Client: A methionine sits on a strand of my target, ringed by side chains from a 70-residue minibinder. The target is a putative structural protein from a viral metagenome, possibly just one domain of it.

Its sequence is: MAGGNLIQVQVIEDGDRNTVIKWLLIGDNKAGDETDTIVFDASEYKTASLDNKLYKIQFMTDGVSAILNWHADTNIPLFSLPGNQAGSMSFYDFMGIVNNTGSGKTGDILITTNNLNDGDSIVLILYVKERSVPLHR

The starting binder is: SKEEDEQIARKAMDAVKFLQQQKKSGFPKFILKAEVEAKLEYYERAAKKIDNELLKEAVEKLKELLKELQ

Co-folded model of the target and the binder:
């Protein structure tokens, strides 16, 4: 199949304990919704971690809504992106939204869109803390 | 089709209105700029294929908005 939705990823920061990425989606080629599409691939960053947490999100949705999930054998919803909305939310007050998934957890964040049509778009800035390996347990 | 072309044009203009409102309300430039660039990437290509005055207007407004965000 020639093309799908347009997806672009920009790494803003890839540090020892945190990663900040920009993720862009544009509906195209009549491809329709994304289902369980990786927006944050833990394996691509300097420290892969199964115990990531999201401590800040910035987003803009136009024409489409979506749900973010932590990826495992059974995904767990992380955040709901309402359609036609812009938001900037920090989760510092409760130390971030932790990955509370079980068996098969990957540390990845997935997106599933609802009613994505050509020209609709989502921009996400995800602020993920990856756990350092402590010298003590 | 002509109906499909008009729908695309209306969506483009609705996107312009949404983005202008977010800029007016002070939403962070970095994110807003990314969304405007995304809309331009799609709608500029559409405007090359579709001869529609409303779509051309929407593309010009997106370009103007991007310039204001630089």
């Amino acid at each position: 199949m020639a093309g799908g939705n347009l997806i672009q990823v920009q790494v803003i920061e890839d540090g020892d304990r945190n990663t900040v990425i920009k993720w862009l989606l544009i509906g195209d080629n009549k491809a329709g919704d994304e289902t369980d599409t990786i927006v944050f691939d833990a394996s691509e960053y300097k420290t892969a971690s199964l115990d990531n947490k999201l401590y800040k999100i910035q987003f803009m949705t136009d024409g489409v809504s979506a749900i973010l999930n932590w990826h495992a054998d059974t995904n767990i919803p992380l955040f709901s992106l309402p359609g036609n909305q812009a938001g900037s939310m920090s989760f510092y007050d409760f130390m971030g939204i932790v990955n509370n998934t079980g068996s098969g957890k990957t540390g990845d964040i997935l997106i599933t869109t609802n009613n994505l049509n050509d020209g609709d778009s989502i921009v996400l800035i995800l602020y993920v803390k990856e756990r350092s390996v402590p010298l003590h347990r | 089709s002509k109906e499909e072309d008009e729908q695309i044009a209306r969506k483009a203009m609705d996107a312009v209105k949404f983005l202008q409102q977010q800029k007016k309300s002070g939403f962070p430039k970095f994110i807003l700029k990314a969304e405007v660039e995304a809309k331009l990437e799609y709608y500029e290509r559409a405007a090359k294929k579709i001869d529609n005055e409303l779509l051309k207007e929407a593309v010009e407004k997106l370009k103007e908005l991007l310039k204001e965000l630089q």

How do the two fit together?

Consultant: Every structure and outcome here is computed, and none of these binders has been made or assayed. That methionine is target M60, and the binder surrounds it with F18 and Q22 from helix 1, F27 from a loop, and L32 and E35 from helix 2. Helix 2 also lies across target L24, I26, V123 and I125, while binder K11, K39 and R45 pair with target aspartates.

Client: Take each round against the working design, the best so far. What does K39→S do, in helix 2?

Consultant: It makes a far poorer predicted binder. Binder K39 lies against target D62, forms a salt bridge with it, and hydrogen-bonds to S121 and the backbone of G119. With serine, the binder has no reliable placement. Serine is short and uncharged, so it presumably cannot tie those groups together. K39 stays.

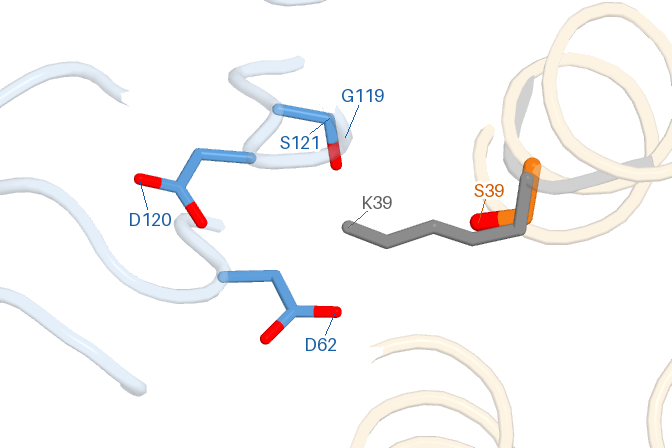
K39→S, with the old side chain in gray, the new one in orange, and target D62, G119, D120 and S121 in blue. These views use one predicted model apiece and draw its polar contacts as dashes; the description keeps to bonds found in a majority of the models.

Client: What about A34→E + Y43→H, both in helix 2?

Consultant: The pair ranks far lower and is dropped. Binder A34 rests on target V123, whereas glutamate makes a salt bridge with target K22, and binder E35 loses its own contact with V123. Y43 only grazes target G119, and histidine finds no lasting partner. A new salt bridge is evidently no guarantee of improvement, though either swap could be responsible.

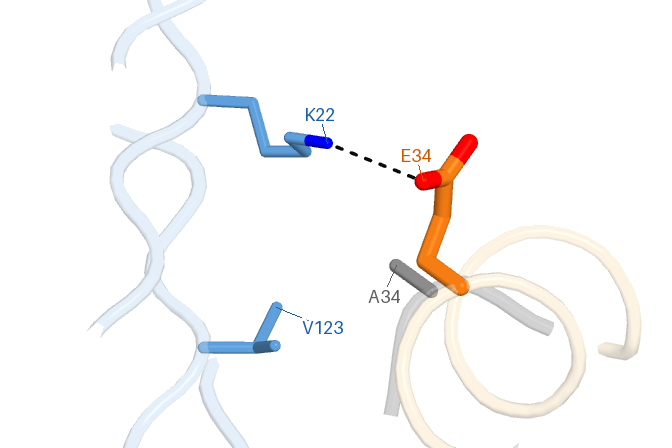
A34→E beside target K22 and V123.

Client: And K11→R + R45→L, one in each helix?

Consultant: That design is far inferior by the score. Binder K11 pairs with target D120 and hydrogen-bonds to the backbone of D118, while R45 pairs with target D28. After the swaps, the binding arrangement is uncertain. Leucine cannot form a salt bridge, and arginine keeps lysine's charge but changes its shape. The effects cannot be separated, and both original residues remain.

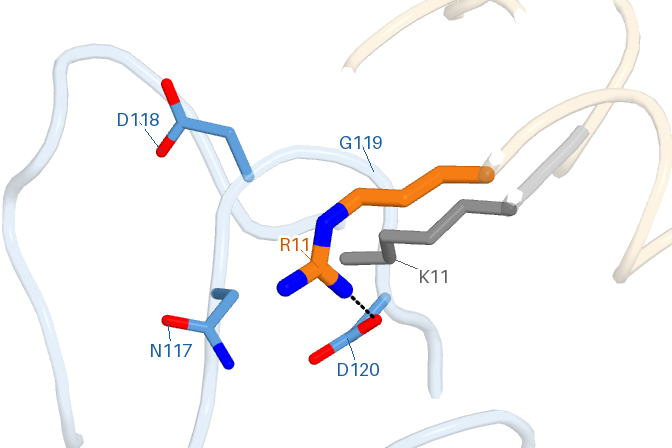
K11→R with target N117, D118, G119 and D120.

Client: How does F18→L + E35→D fare?

Consultant: It is predicted to bind more weakly, so it is set aside. In helix 1, F18 spreads over target M60, T61, D62, N84 and Q85, while leucine reaches only M60 and D62. In helix 2, aspartate keeps E35's contacts with target S121 and V123 but loses M60. Both side chains cover less surface, which may outweigh new contacts elsewhere, such as binder L19 against M60.

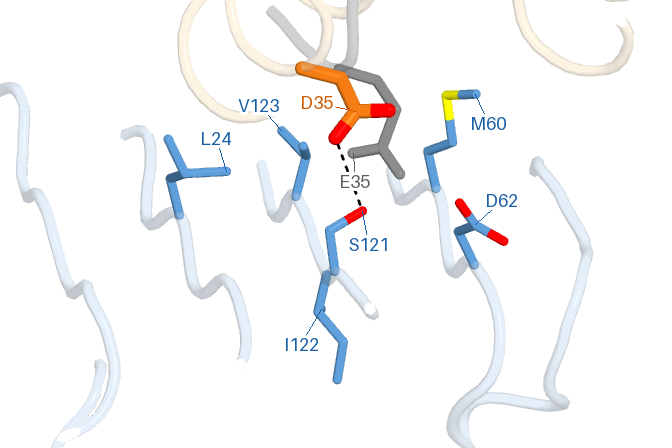
E35→D among target M60, D62, S121 and V123.

Client: What happens with F30→E + A38→E, along helix 2?

Consultant: It ranks lower and is not kept. Binder F30 covers target I12 and I125, but glutamate there holds on to nothing consistently. At position 38, glutamate keeps alanine's contact with target L24 and loses I26. Binder K11 also loses its backbone hydrogen bond. Both swaps put charge against hydrophobic side chains, a likely cost.

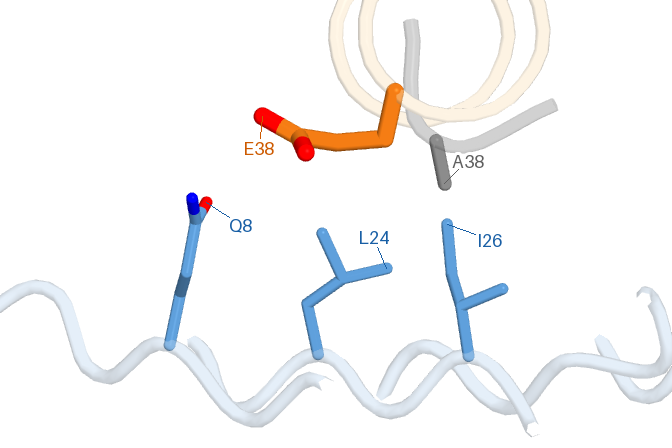
A38→E near target Q8, L24 and I26.

Client: And E35→Y by itself?

Consultant: The result is a much poorer predicted binder, and E35 stays for this round. The glutamate touches target M60 and V123 and hydrogen-bonds to S121, although it sits near the like charge of D62. Tyrosine removes that charge, yet no dependable complex emerges. The ring may simply be too large for the space.

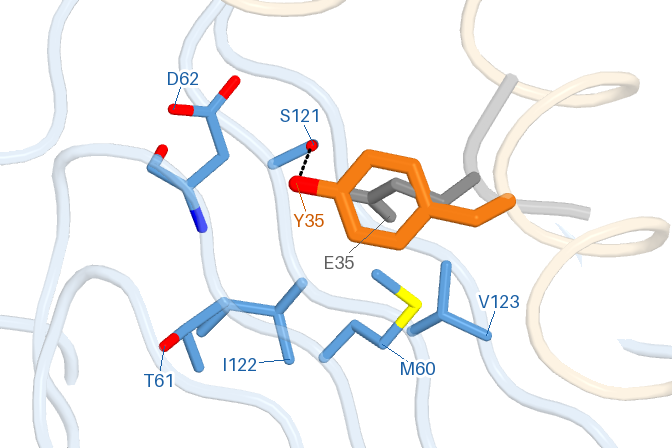
E35→Y with target M60, D62, S121 and V123.

Client: What about I31→V + A38→L, in helix 2?

Consultant: This is a better predicted binder, and both swaps enter the working design. Valine keeps I31's contact with target Q58 but gives up I125. Leucine meets target L24 and I26, as alanine does, and may fill that hydrophobic patch more completely. The contacts alone do not explain the gain, and neither swap can take sole credit.

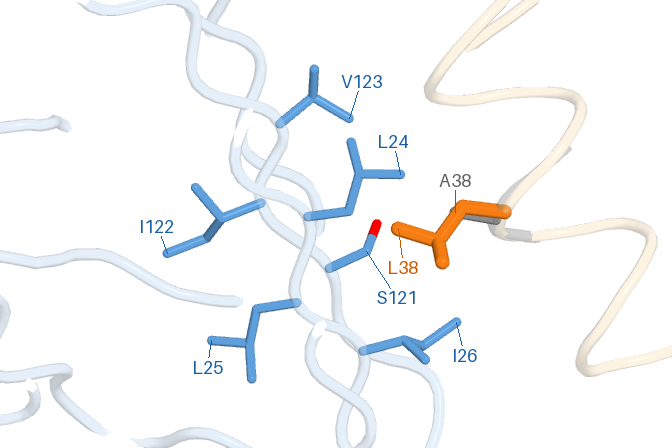
A38→L alongside target L24, I26, S121 and V123.

Client: How does L19→Y do, in helix 1?

Consultant: It ranks higher and is carried forward. Binder L19 only brushes target M60, whereas tyrosine settles against it. Aromatic rings often pair well with methionine's polarizable sulfur, which may account for the gain. Other contacts shift too: binder Y42 gains a hydrogen bond to the backbone of target G119, while F18 loses target T61 and D62.

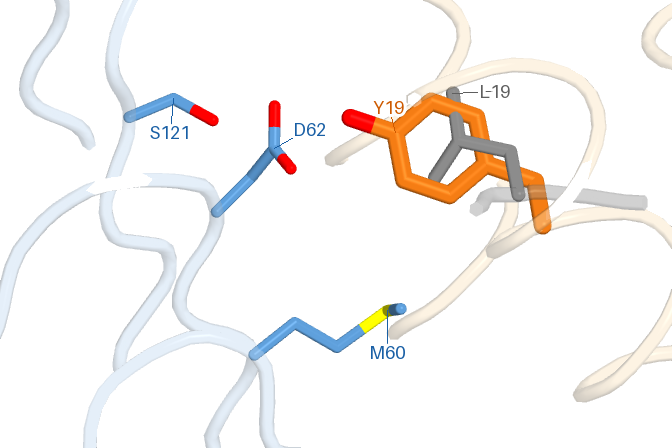
L19→Y beside target M60, D62 and S121.

Client: And next door, F18→Y?

Consultant: The ranking is about level, so the working design keeps F18. Phenylalanine now contacts target M60, N84 and Q85. Tyrosine lies against M60, D62 and N84 and hydrogen-bonds to the backbones of T61 and Q85. Those bonds may only repay the cost of taking its hydroxyl out of water.

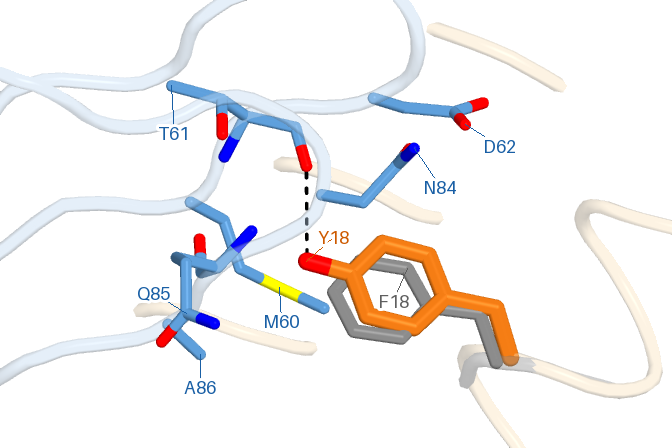
F18→Y among target M60, T61, D62, N84 and Q85.

Client: What does V31→L do?

Consultant: It is predicted to bind far more weakly, and valine stays. Binder V31 now touches target Q58 and M60. Leucine reaches Q58, F59, V123 and I125 but leaves M60, and binder Y42 loses its backbone hydrogen bond. The contacts do not readily explain so large a drop. Perhaps leucine's different branching seats helix 2 less well than valine or isoleucine does.

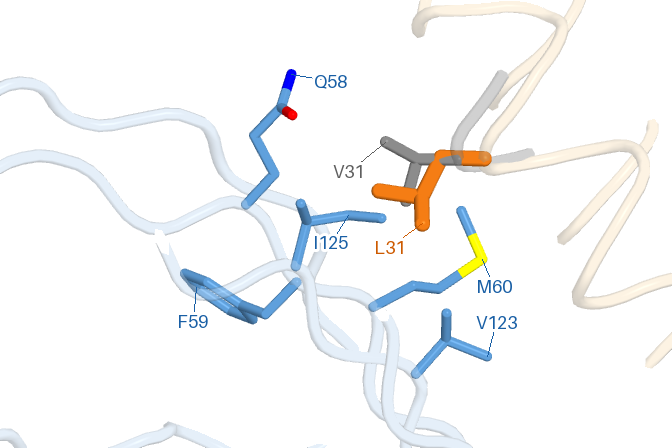
V31→L with target Q58, F59, M60, V123 and I125.

Client: How about A34→F, a turn further along?

Consultant: It is inferior by the score and is dropped. Binder A34 now only skims target K22, L24 and V123, while phenylalanine presses against K22 and I125. Added contact again brings no benefit. Together with the earlier glutamate round, this suggests that the position suits a small residue.

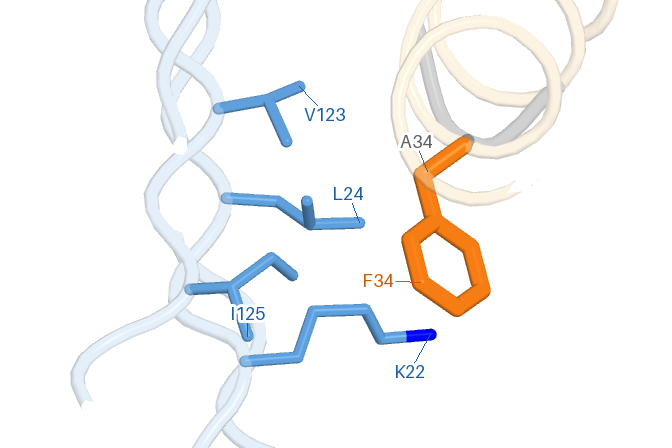
A34→F near target K22, L24, V123 and I125.

Client: What comes of F18→S?

Consultant: A poorer predicted binder, so F18 remains. The ring's contacts with target M60, N84 and Q85 disappear, serine makes no stable replacement, and binder Q22 loses target A86. Some gains along helix 2 do not compensate. Since tyrosine holds level here, the aromatic ring seems to be what counts.

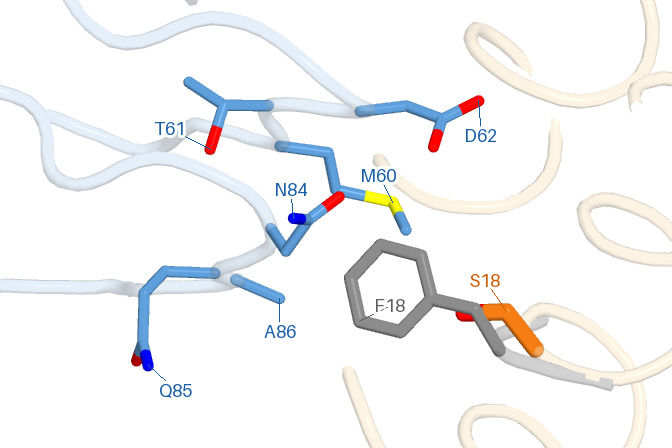
F18→S with target M60, N84, Q85 and A86.

Client: And E35→A?

Consultant: This one is predicted to bind more tightly and joins the working design. Alanine gives up the hydrogen bond to target S121 and only lightly touches M60 and V123, but it removes a negative charge beside target D62. Elsewhere, binder F18 regains D62, L38 meets target L24, and E41 hydrogen-bonds to target Q8, though Y42 loses its backbone bond. Relieving repulsion without adding bulk would fit all the variants here, since aspartate keeps the charge and tyrosine is large.

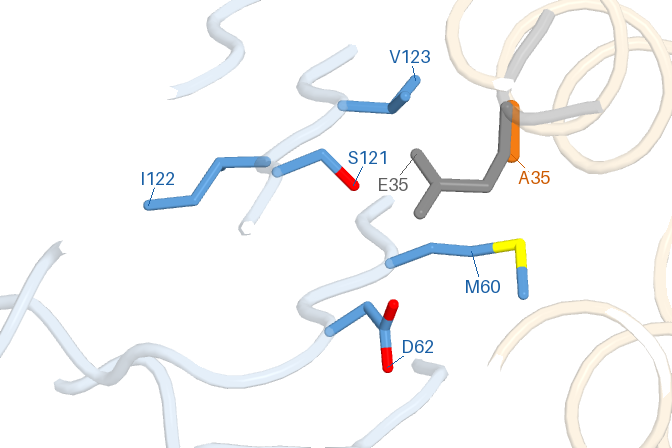
E35→A among target M60, D62, S121 and V123.

Client: What about F27→Y + R45→K, in the loop and helix 2?

Consultant: They leave the ranking essentially unchanged, and neither is adopted. Tyrosine keeps F27's contacts with target M60, A86 and G87 and adds hydrogen bonds to the backbones of F59 and G87. Lysine loses R45's salt bridge with target D28. A gain may be cancelling a loss, or both may matter little.

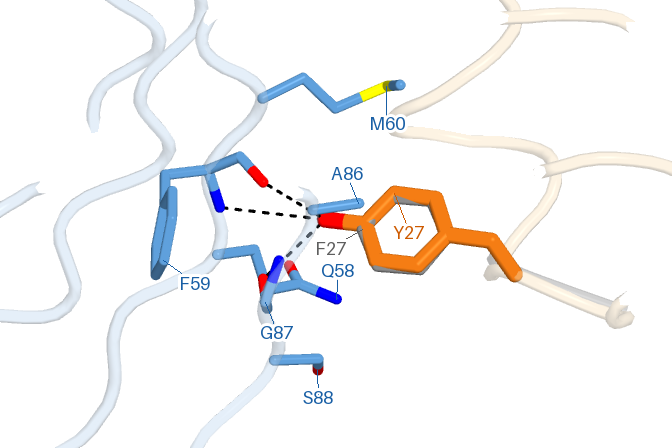
F27→Y beside target F59, M60, A86 and G87.

Client: How does F27→N + K39→M turn out?

Consultant: It ranks far lower and is discarded. Asparagine retains only target M60 from F27's contacts. Methionine touches target I26 but loses K39's salt bridge to D62 and its hydrogen bonds to G119 and S121. The earlier serine round makes the missing lysine a strong suspect, although the smaller loop residue may contribute.

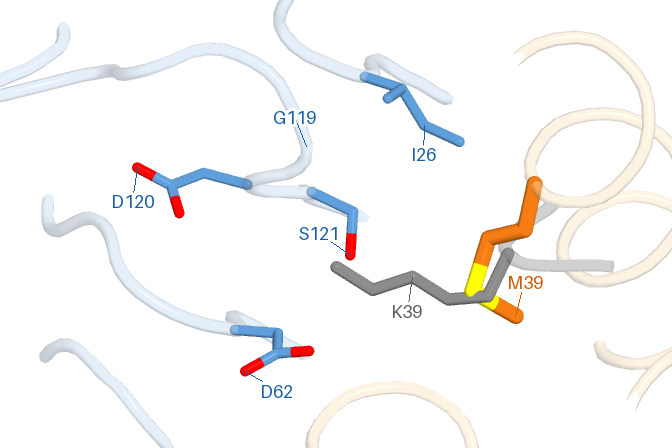
K39→M with target I26, D62, G119 and S121.

Client: And F27→I alone?

Consultant: Predicted binding is about the same, so F27 stays. Isoleucine covers the same target residues, M60, A86 and G87. Other contacts trade off: binder Y19 gains a hydrogen bond to target S121, for example, while F18 loses M60. This loop position apparently does not require an aromatic ring.

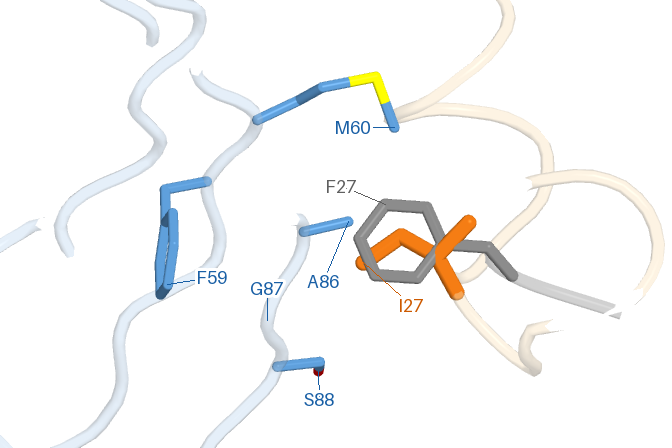
F27→I near target M60, A86, G87 and S88.

Client: What do A15→L + Q22→M do, in helix 1?

Consultant: The design is comparable by the score, and neither swap is kept. Leucine turns A15's glancing contact with target D62 into a firmer one, and methionine meets target M60 and A86 just as Q22 does. Meanwhile, binder F18 loses M60 and D62, and K11 loses its backbone hydrogen bond. Contact seems mostly to be redistributed.

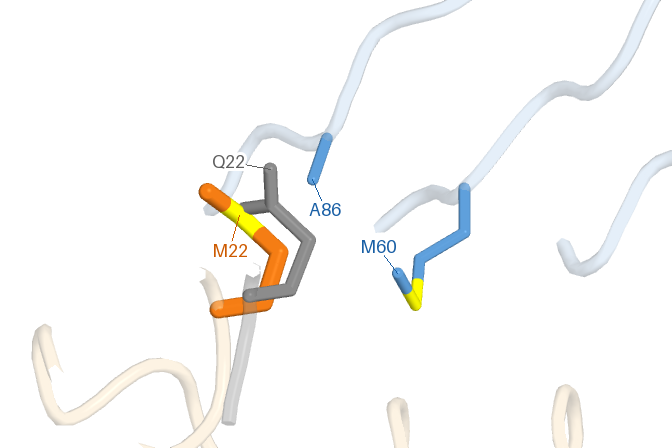
Q22→M beside target M60 and A86.

Client: How about L38→A + Y42→F, in helix 2?

Consultant: That combination is a far poorer predicted binder and is dropped. Alanine still touches target L24 and I26, with less bulk than leucine. Phenylalanine keeps Y42's contacts with target I26 and G119 but exchanges D28 for D118, and binder E41 loses its bond to target Q8. The result fits the idea that L38 fills useful space, but neither round involving that leucine swap isolates it.

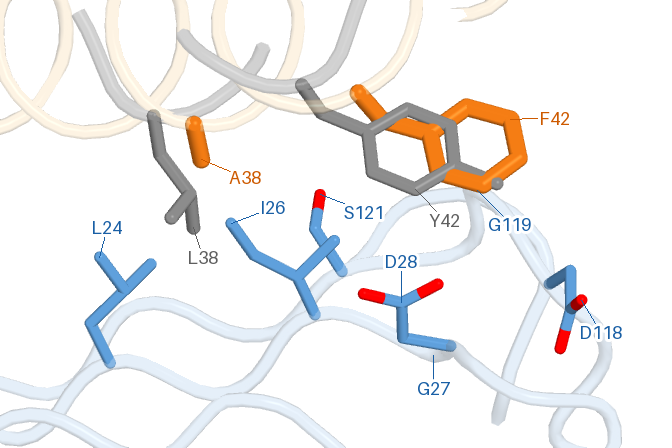
L38→A + Y42→F with target L24, I26, D28, D118 and G119.

Client: And F27→W?

Consultant: It is far inferior by the score, so phenylalanine stays. Tryptophan keeps target M60, A86 and G87 and reaches S88 as well. However, binder F18 loses M60, F30 loses target I12, and V31 loses target Q58. The larger ring may be prying its neighbours away from the surface.

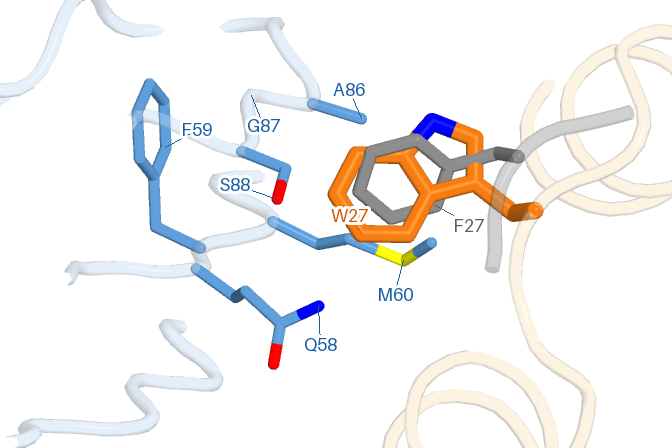
F27→W among target Q58, M60, A86, G87 and S88.

Client: Which design comes out best overall?

Consultant: The one carrying L19→Y + I31→V + E35→A + A38→L. It ranks far higher than the start, and its interface is predicted with confidence.

Its sequence is: SKEEDEQIARKAMDAVKFYQQQKKSGFPKFVLKAAVELKLEYYERAAKKIDNELLKEAVEKLKELLKELQ

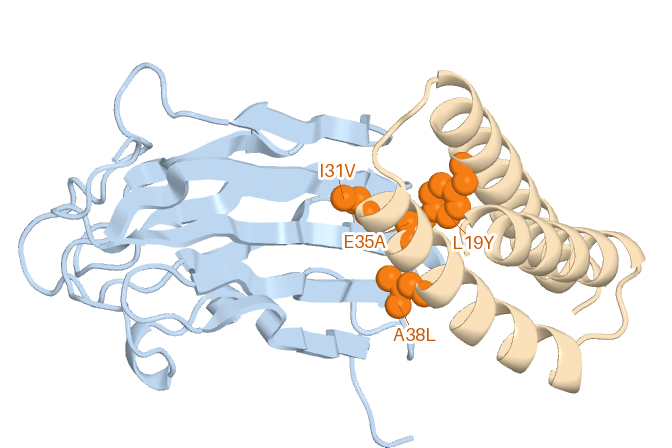
The whole final complex, with the target in pale blue, the binder in pale orange, and side chains that differ from the start as orange spheres.

Client: So what does this target want from a binder?

Consultant: The predictions favor a close, largely hydrophobic surround for target M60, supplied by binder F18, Y19, Q22, F27, V31 and L32. Aromatic rings suit positions 18 and 19. Position 27 accepts phenylalanine or isoleucine, and probably tyrosine, while tryptophan there and leucine at 31 are strongly disfavored.

Along helix 2, they favor alanine at 34 and 35, avoiding bulky rings at either and a negative charge beside target D62. Hydrophobic residues appear to suit 30 and 38, over target I12 and I125 and over L24 and I26 respectively, though that evidence comes from paired swaps.

Among the polar contacts, the clearest predicted preference is for lysine at 39, linking target D62, G119 and S121. Binder K11, Y42 and R45, which face the target's aspartate-bearing loops, are reasonable to keep on less direct evidence. Throughout, the predictions favor side chains whose size and charge match their surroundings, and extra contacts alone often earn nothing.